Designing a minibinder against V-type ATP synthase subunit F

The target is V-type ATP synthase subunit F from Haploplasma modicum.

Target sequence: MKNNESIVCLGHDENALLFNSSGIRGIVVKDRSKLLDEINLLIKNDIKIILISDNFKKEVEEVRNELNGVYPIFLLLPLDGISKDGVEQIRKDVERATGINLF

Starting binder sequence: MSEEELSDEEKEEKVDKELEKLEKLAKGMDDRAPFLMEELRKAVAQFLKRIKEQGGPDPQEDYKILQKLLPAVEKLLKYWKKEEEEEKEEN

Backbone model:
């Protein structure tokens, strides 16, 4: 799979999509048991920075302990505190400014 | 434009200015903002250190990654500030 992405956001719910308007792909991982598989895929695709919900802090620490290289760098975000109305408002602001419907 | 001519010191200064701008925006916000700013500063410092020490894939490309991340964080901070104001008005 050919991928030029360098930053991806992982979260427990749709708040992970908050950054789609900024060109940072969001991935919703509702099943916690699949989080490590998702992270390993991002590592294989040379993702440099993973924005990730702080709900997954324990799993991030486990991955950090097993990494041989310096990439990826994890940035823990308090995503669960963001209201769903807020994600929609950000999406609408981008749509208005660009004229592009981001469905 | 003339970003190819920026020295490593100039790139670091530009990133530091952007971080300072975000810190000012986050000032006085609830606990989420200070936590995020601390995490962001650590991540940026680690990233810049790697660029300097390892001669990463391409310093120009690594700098572009930071230029994408910082505006995204700014957008989140502005949204959280707006959310806090709406909560006060609602109740």
């Amino acid at each position: 799979m050919k991928n030029n992405e360098s930053i991806v956001c992982l979260g427990h719910d749709e708040n992970a999509l908050l950054f789609n308007s900024s060109g940072i792909r969001g991935i919703v991982v509702k099943d916690r048991s699949k989080l490590l598989d998702e992270i390993n895929l991002l590592i294989k695709n040379d993702i440099k920075i993973i924005l990730i919900s702080d709900n997954f802090k324990k799993e991030v620490e486990e991955v950090r302990n097993e990494l041989n290289g310096v990439y990826p760098i994890f940035l823990l975000l308090p995503l669960d505190g963001i209201s769903k109305d807020g994600v929609e408002q950000i999406r609408k602001d981008v749509e208005r400014a660009t004229g592009i419907n981001l469905f | 434009m003339s970003e190819e001519e920026l020295s490593d010191e100039e790139k670091e200064e530009k990133v530091d200015k952007e971080l300072e701008k975000l810190e000012k925006l986050a000032k006085g916000m609830d606990d989420r903002a200070p936590f995020l700013m601390e995490e962001l500063r650590k991540a940026v410092a680690q990233f810049l250190k790697r660029i300097k020490e390892q001669g990463g894939p391409d310093p120009q490309e690594d700098y572009k990654i930071l230029q994408k991340l910082l505006p995204a964080v700014e957008k989140l901070l502005k949204y959280w500030k707006k959310e806090e104001e709406e909560e006060k008005e609602e109740n």

All structures and binding effects described here are computed, not measured.

Round 1. For binding to the target, the binder substitutions L36→N, L40→F and I65→L are predicted to be harmful. L36 and L40, on helix 2, originally graze target L77 and L75, while I65, on helix 3, rests against target S6, I7, K48 and I49. The variant cannot be placed reliably, and no single substitution can be blamed.

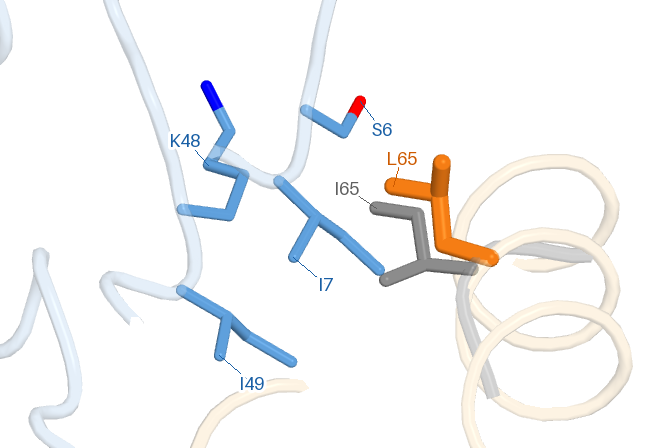
I65→L beside target S6, I7, K48 and I49, with the old side chain gray, the new one orange and target residues blue. Throughout, dashed lines are the polar contacts of just the one model drawn; a bond that most other predictions lack is treated as absent in the text.

Round 2. The binder is modified through E39→M, and its predicted affinity falls. This helix 2 glutamate lies against target L75 and L76; with methionine, no dependable pose emerges. Despite the hydrophobic neighbors, the site may need a polar tip at glutamate's reach.

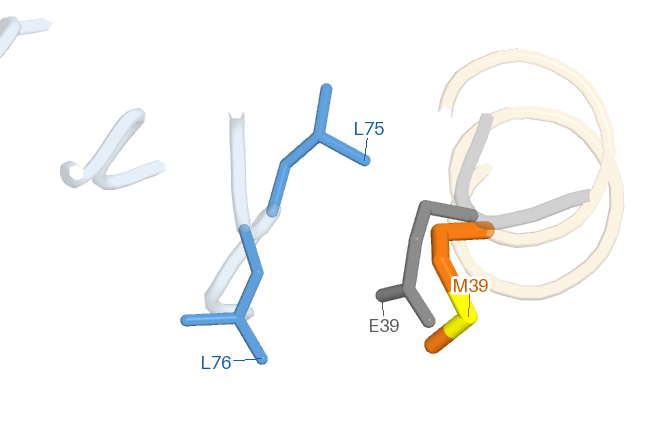
E39→M beside target L75 and L76.

Round 3. Predicted binding after E39→D, L40→K and I65→T is much weaker. Aspartate shortens the reach toward target L75 and L76, lysine brings charge near target L75, and threonine offers target I7 and I49 less hydrophobic surface. Any of these might explain why the pose becomes uncertain.

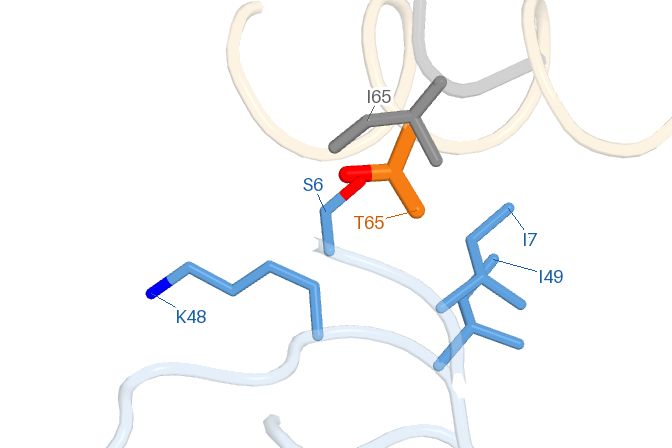
I65→T beside target S6, I7, K48 and I49.

Round 4. Comparing E39→D, D62→N and Y79→E with the current lead, still the starting design, the predicted advantage goes to the lead. On helix 3, D62 skims target Y71, while Y79 hydrogen-bonds to target S83 and the G86 backbone and leans on I90. The variant has no convincing pose. Shortening E39 is again a suspect, but is not isolated.

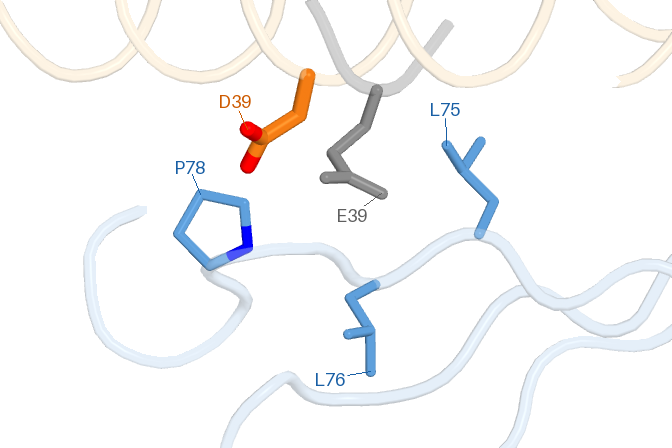
E39→D beside target L75, L76 and P78.

Round 5. The Y79→I variant gains predicted affinity and becomes the current lead. Isoleucine trades tyrosine's contacts for packing against target L18. Binder K75 gains a hydrogen bond to that residue's backbone, while binder W80 leaves target I82. A compact hydrophobic side chain apparently serves better here than tyrosine's hydrogen bonds.

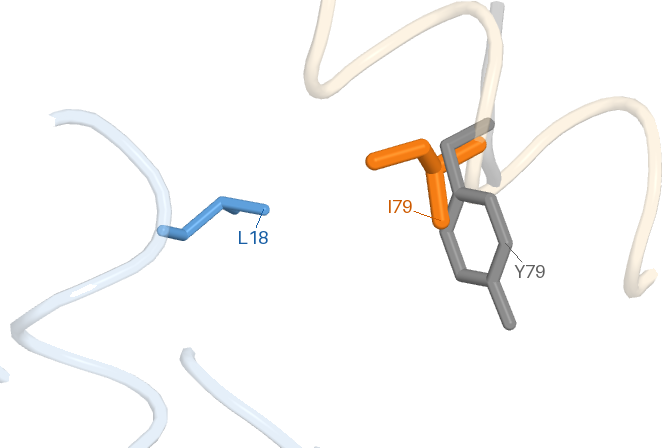
Y79→I beside target L18.

Round 6. For predicted binding, E39→L, R50→V and K68→I are very harmful. L39 keeps only a faint touch on target L75 and L76. On helix 2, V50 still meets target V70 and Y71 but loses arginine's hydrogen bond to Y71; on helix 3, I68 retains target I7 and I24. A new salt bridge between binder D62 and target K48 does not compensate.

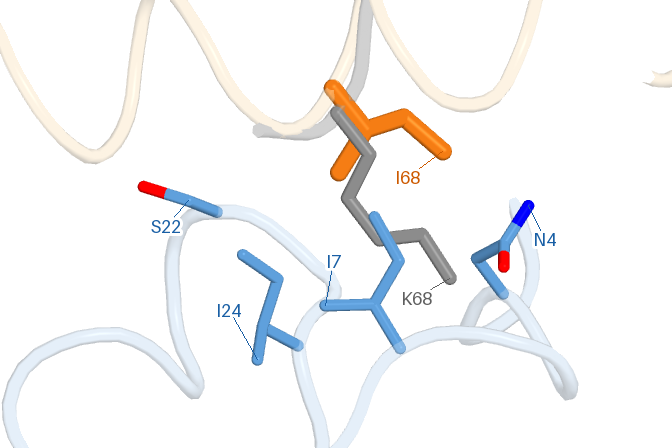
K68→I beside target N4, I7, S22 and I24.

Round 7. With E39→Y, A43→M and I65→F, the binder's predicted affinity falls sharply. All three add bulk: at position 39 against target L75 and L76, at 43 near target I73, and at 65 against target I7 and I49. Crowding is plausible, but without a trustworthy pose it remains conjecture.

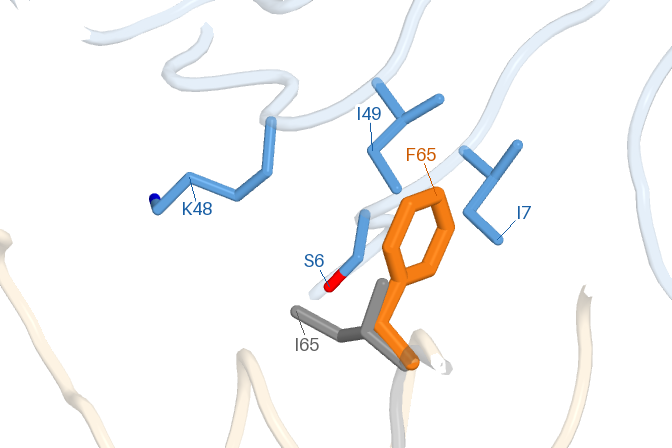
I65→F beside target S6, I7, K48 and I49.

Round 8. Binding after R50→A, K75→M and K88→E is predicted to be stronger, and all three enter the current lead. On helix 3, methionine replaces lysine's hydrogen bonds to target S21 and the L18 backbone with packing against target L18, F19 and V94, a natural match for its nonpolar chain. A50 still meets target V70 and Y71, without the hydrogen bond, and position 88 makes no lasting contact. The pose shifts, bringing binder A43 onto target L75 and binder I79 onto target I90. Credit belongs to the set.

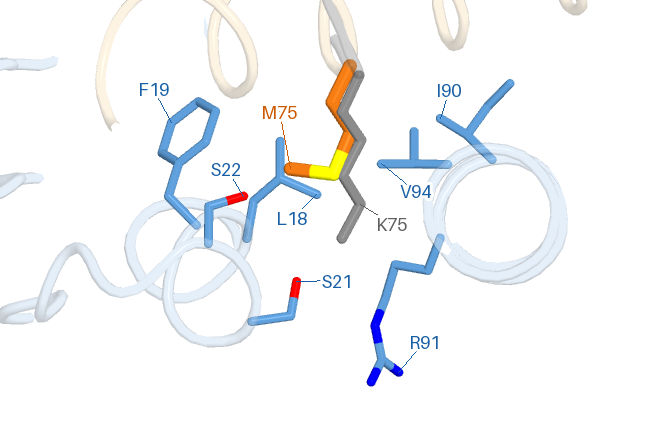
K75→M beside target L18, F19, S21, S22, I90, R91 and V94.

Round 9. Against the current lead, I51→N with P71→N is a predicted tie and is not kept. On helix 2, N51 turns a glancing contact with target Y71 into a hydrogen bond, while binder position 71 stays unengaged. Other contacts appear, including a hydrogen bond from binder E39 to the target L76 backbone, but binder L69 loses target L51. These changes may cancel.

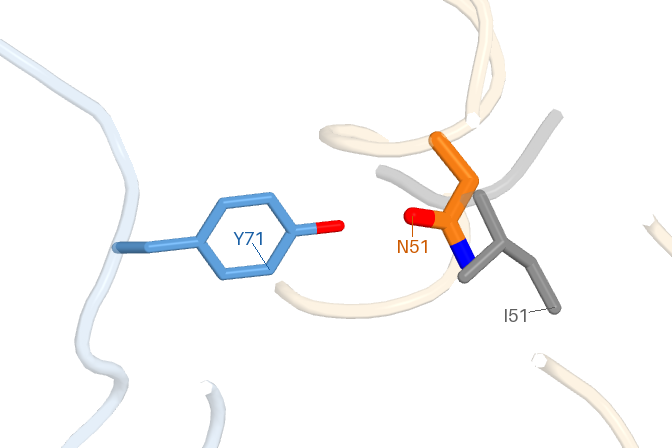
I51→N beside target Y71.

Round 10. The variant carrying K14→S, R32→L and D62→Y loses much of its predicted affinity and has no well-defined pose. In the lead, R32 on helix 2 rests on target P78, while K14 on helix 1 and D62 brush target F103 and K48. Removing three charges could disturb electrostatic complementarity, though their effects cannot be separated.

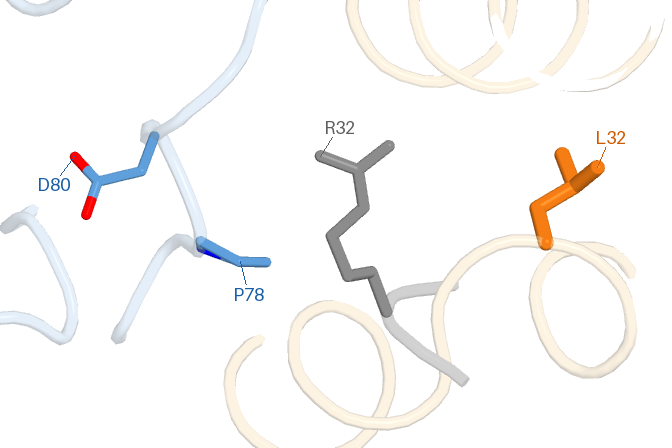
R32→L beside target P78 and D80.

Round 11. For binding, K21→R, Q54→E and W80→L are predicted to be beneficial, and the current lead takes all three. On helix 3, L80 meets target I82, whereas tryptophan met P78. Binder L36 now reaches target P78, binder L76 reaches target L77, and E39 hydrogen-bonds to the target L76 backbone. Position 54 trades packing on target V70 for a light touch on Y71, and position 21 has no persistent contact. The smaller leucine may let the helices settle, but it is not tested alone.

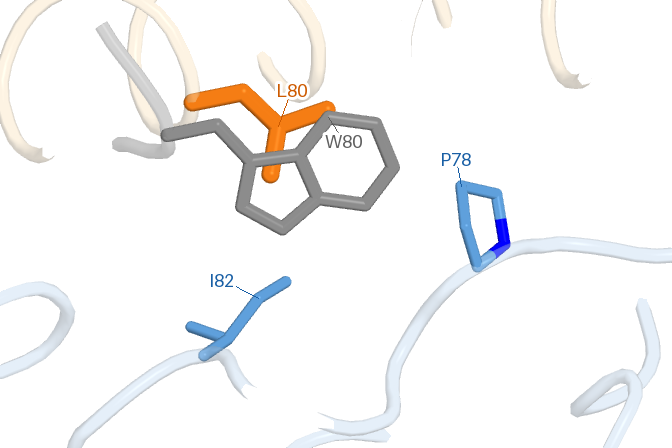
W80→L beside target P78 and I82.

Round 12. Through A50→E and I51→R, the binder's predicted affinity falls. R51 gains a hydrogen bond to target Y71, but E50 keeps only V70 of alanine's two target partners, and binder I65 loses target K48. Charged side chains may suit this largely nonpolar patch poorly. As in round 9, a new hydrogen bond to Y71 accompanies no gain.

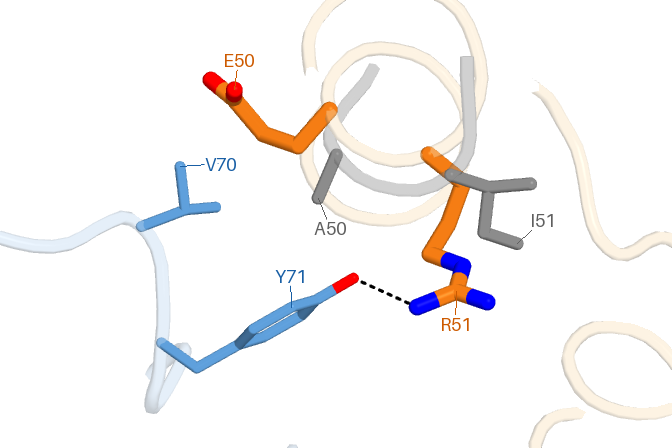
A50→E and I51→R beside target V70 and Y71.

Round 13. Predicted binding after K78→R and K82→R, both on helix 3, is stronger, and the pair joins the current lead. Position 78, previously unengaged, now lies against target I90. Position 82 leaves I90 and hydrogen-bonds to the backbone of target S83 and D85, a job suited to arginine's multiple donors. Binder L69, P71 and E74 gain target L75, T98 and V94, respectively, apparently outweighing packing lost by binder K68 and L76.

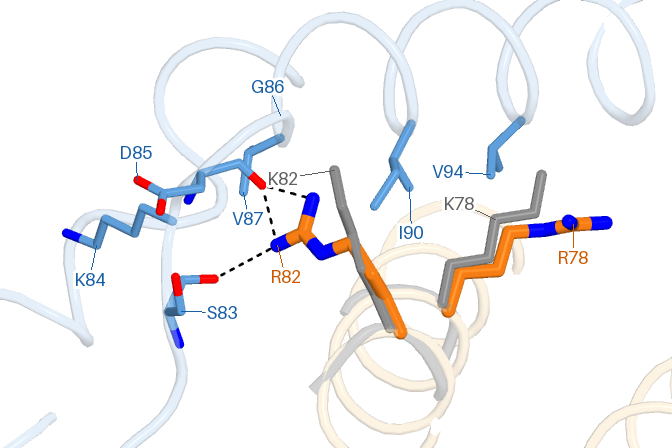
K78→R and K82→R beside target S83, K84, D85, G86, V87, I90 and V94.

Round 14. E39→L, L70→K and A72→E versus the current lead gives a large predicted advantage to the lead. Leucine cannot supply a side-chain hydrogen bond to the target L76 backbone, and the two helix 3 substitutions put charges where nonpolar residues met target L102 and F19. Each could contribute to the loss of a credible pose.

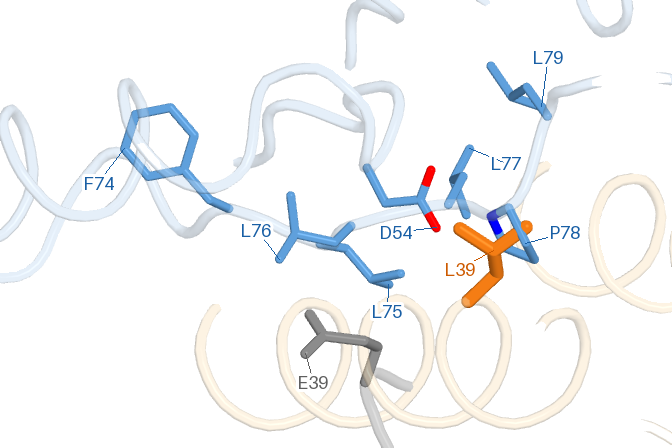
E39→L beside target D54, F74, L75, L76, L77, P78 and L79.

Round 15. The variant with K14→I and E53→A roughly keeps its predicted affinity, and the lead stands. Isoleucine meets target L102 just as lysine does, and position 53 remains unengaged. Binder I65 gains target I49 as binder F47 loses it, and R82 loses its bond to target S83.

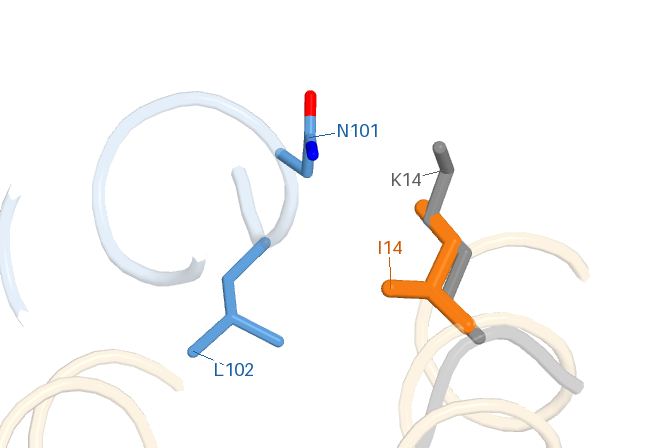
K14→I beside target N101 and L102.

Round 16. For predicted binding, P57→D is inconsequential and is not kept. Neither side chain at this binder loop position makes steady contact with the target, which probably explains the indifference.

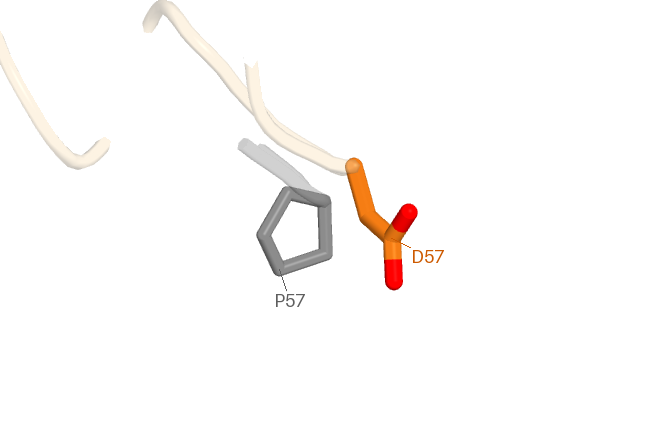
P57→D, with no target residue close enough to be drawn.

The best design is the lead from round 13, predicted to bind far better than the start. It carries K21→R, R50→A, Q54→E, K75→M, K78→R, Y79→I, W80→L, K82→R and K88→E.

Final binder sequence: MSEEELSDEEKEEKVDKELERLEKLAKGMDDRAPFLMEELRKAVAQFLKAIKEEGGPDPQEDYKILQKLLPAVEMLLRILKREEEEEEEEN

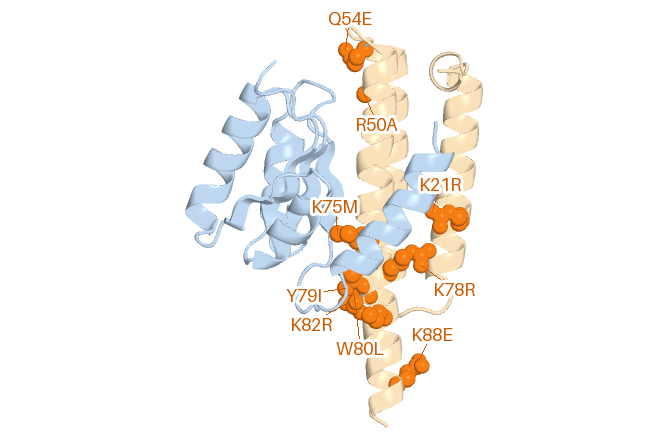
The final complex, with the target pale blue, the binder pale orange and side chains that differ from the start as orange spheres.

The predictions favor a largely hydrophobic interface carried by binder helices 2 and 3. On helix 3, they favor nonpolar M75 and I79 against the target patch of L18, F19, V87 and I90, leucine at 76 and 80, and arginines at 78 and 82 to reach target I90 and the backbone of S83 and D85. Among these gains, only Y79→I is isolated. On helix 2, binder F35, A43, F47 and A50 cover target residues from V70 to P78, while E39 hydrogen-bonds to the target L76 backbone.

The predictions argue most consistently against replacing binder E39, since every variant doing so fares worse, although only methionine is tested alone. More tentatively, they favor keeping binder R32, D62 and I65, and avoiding charges at binder positions 70 and 72 or the E50 and R51 pair. Extra hydrogen bonds to target Y71 and the change at loop position 57 bring no predicted benefit.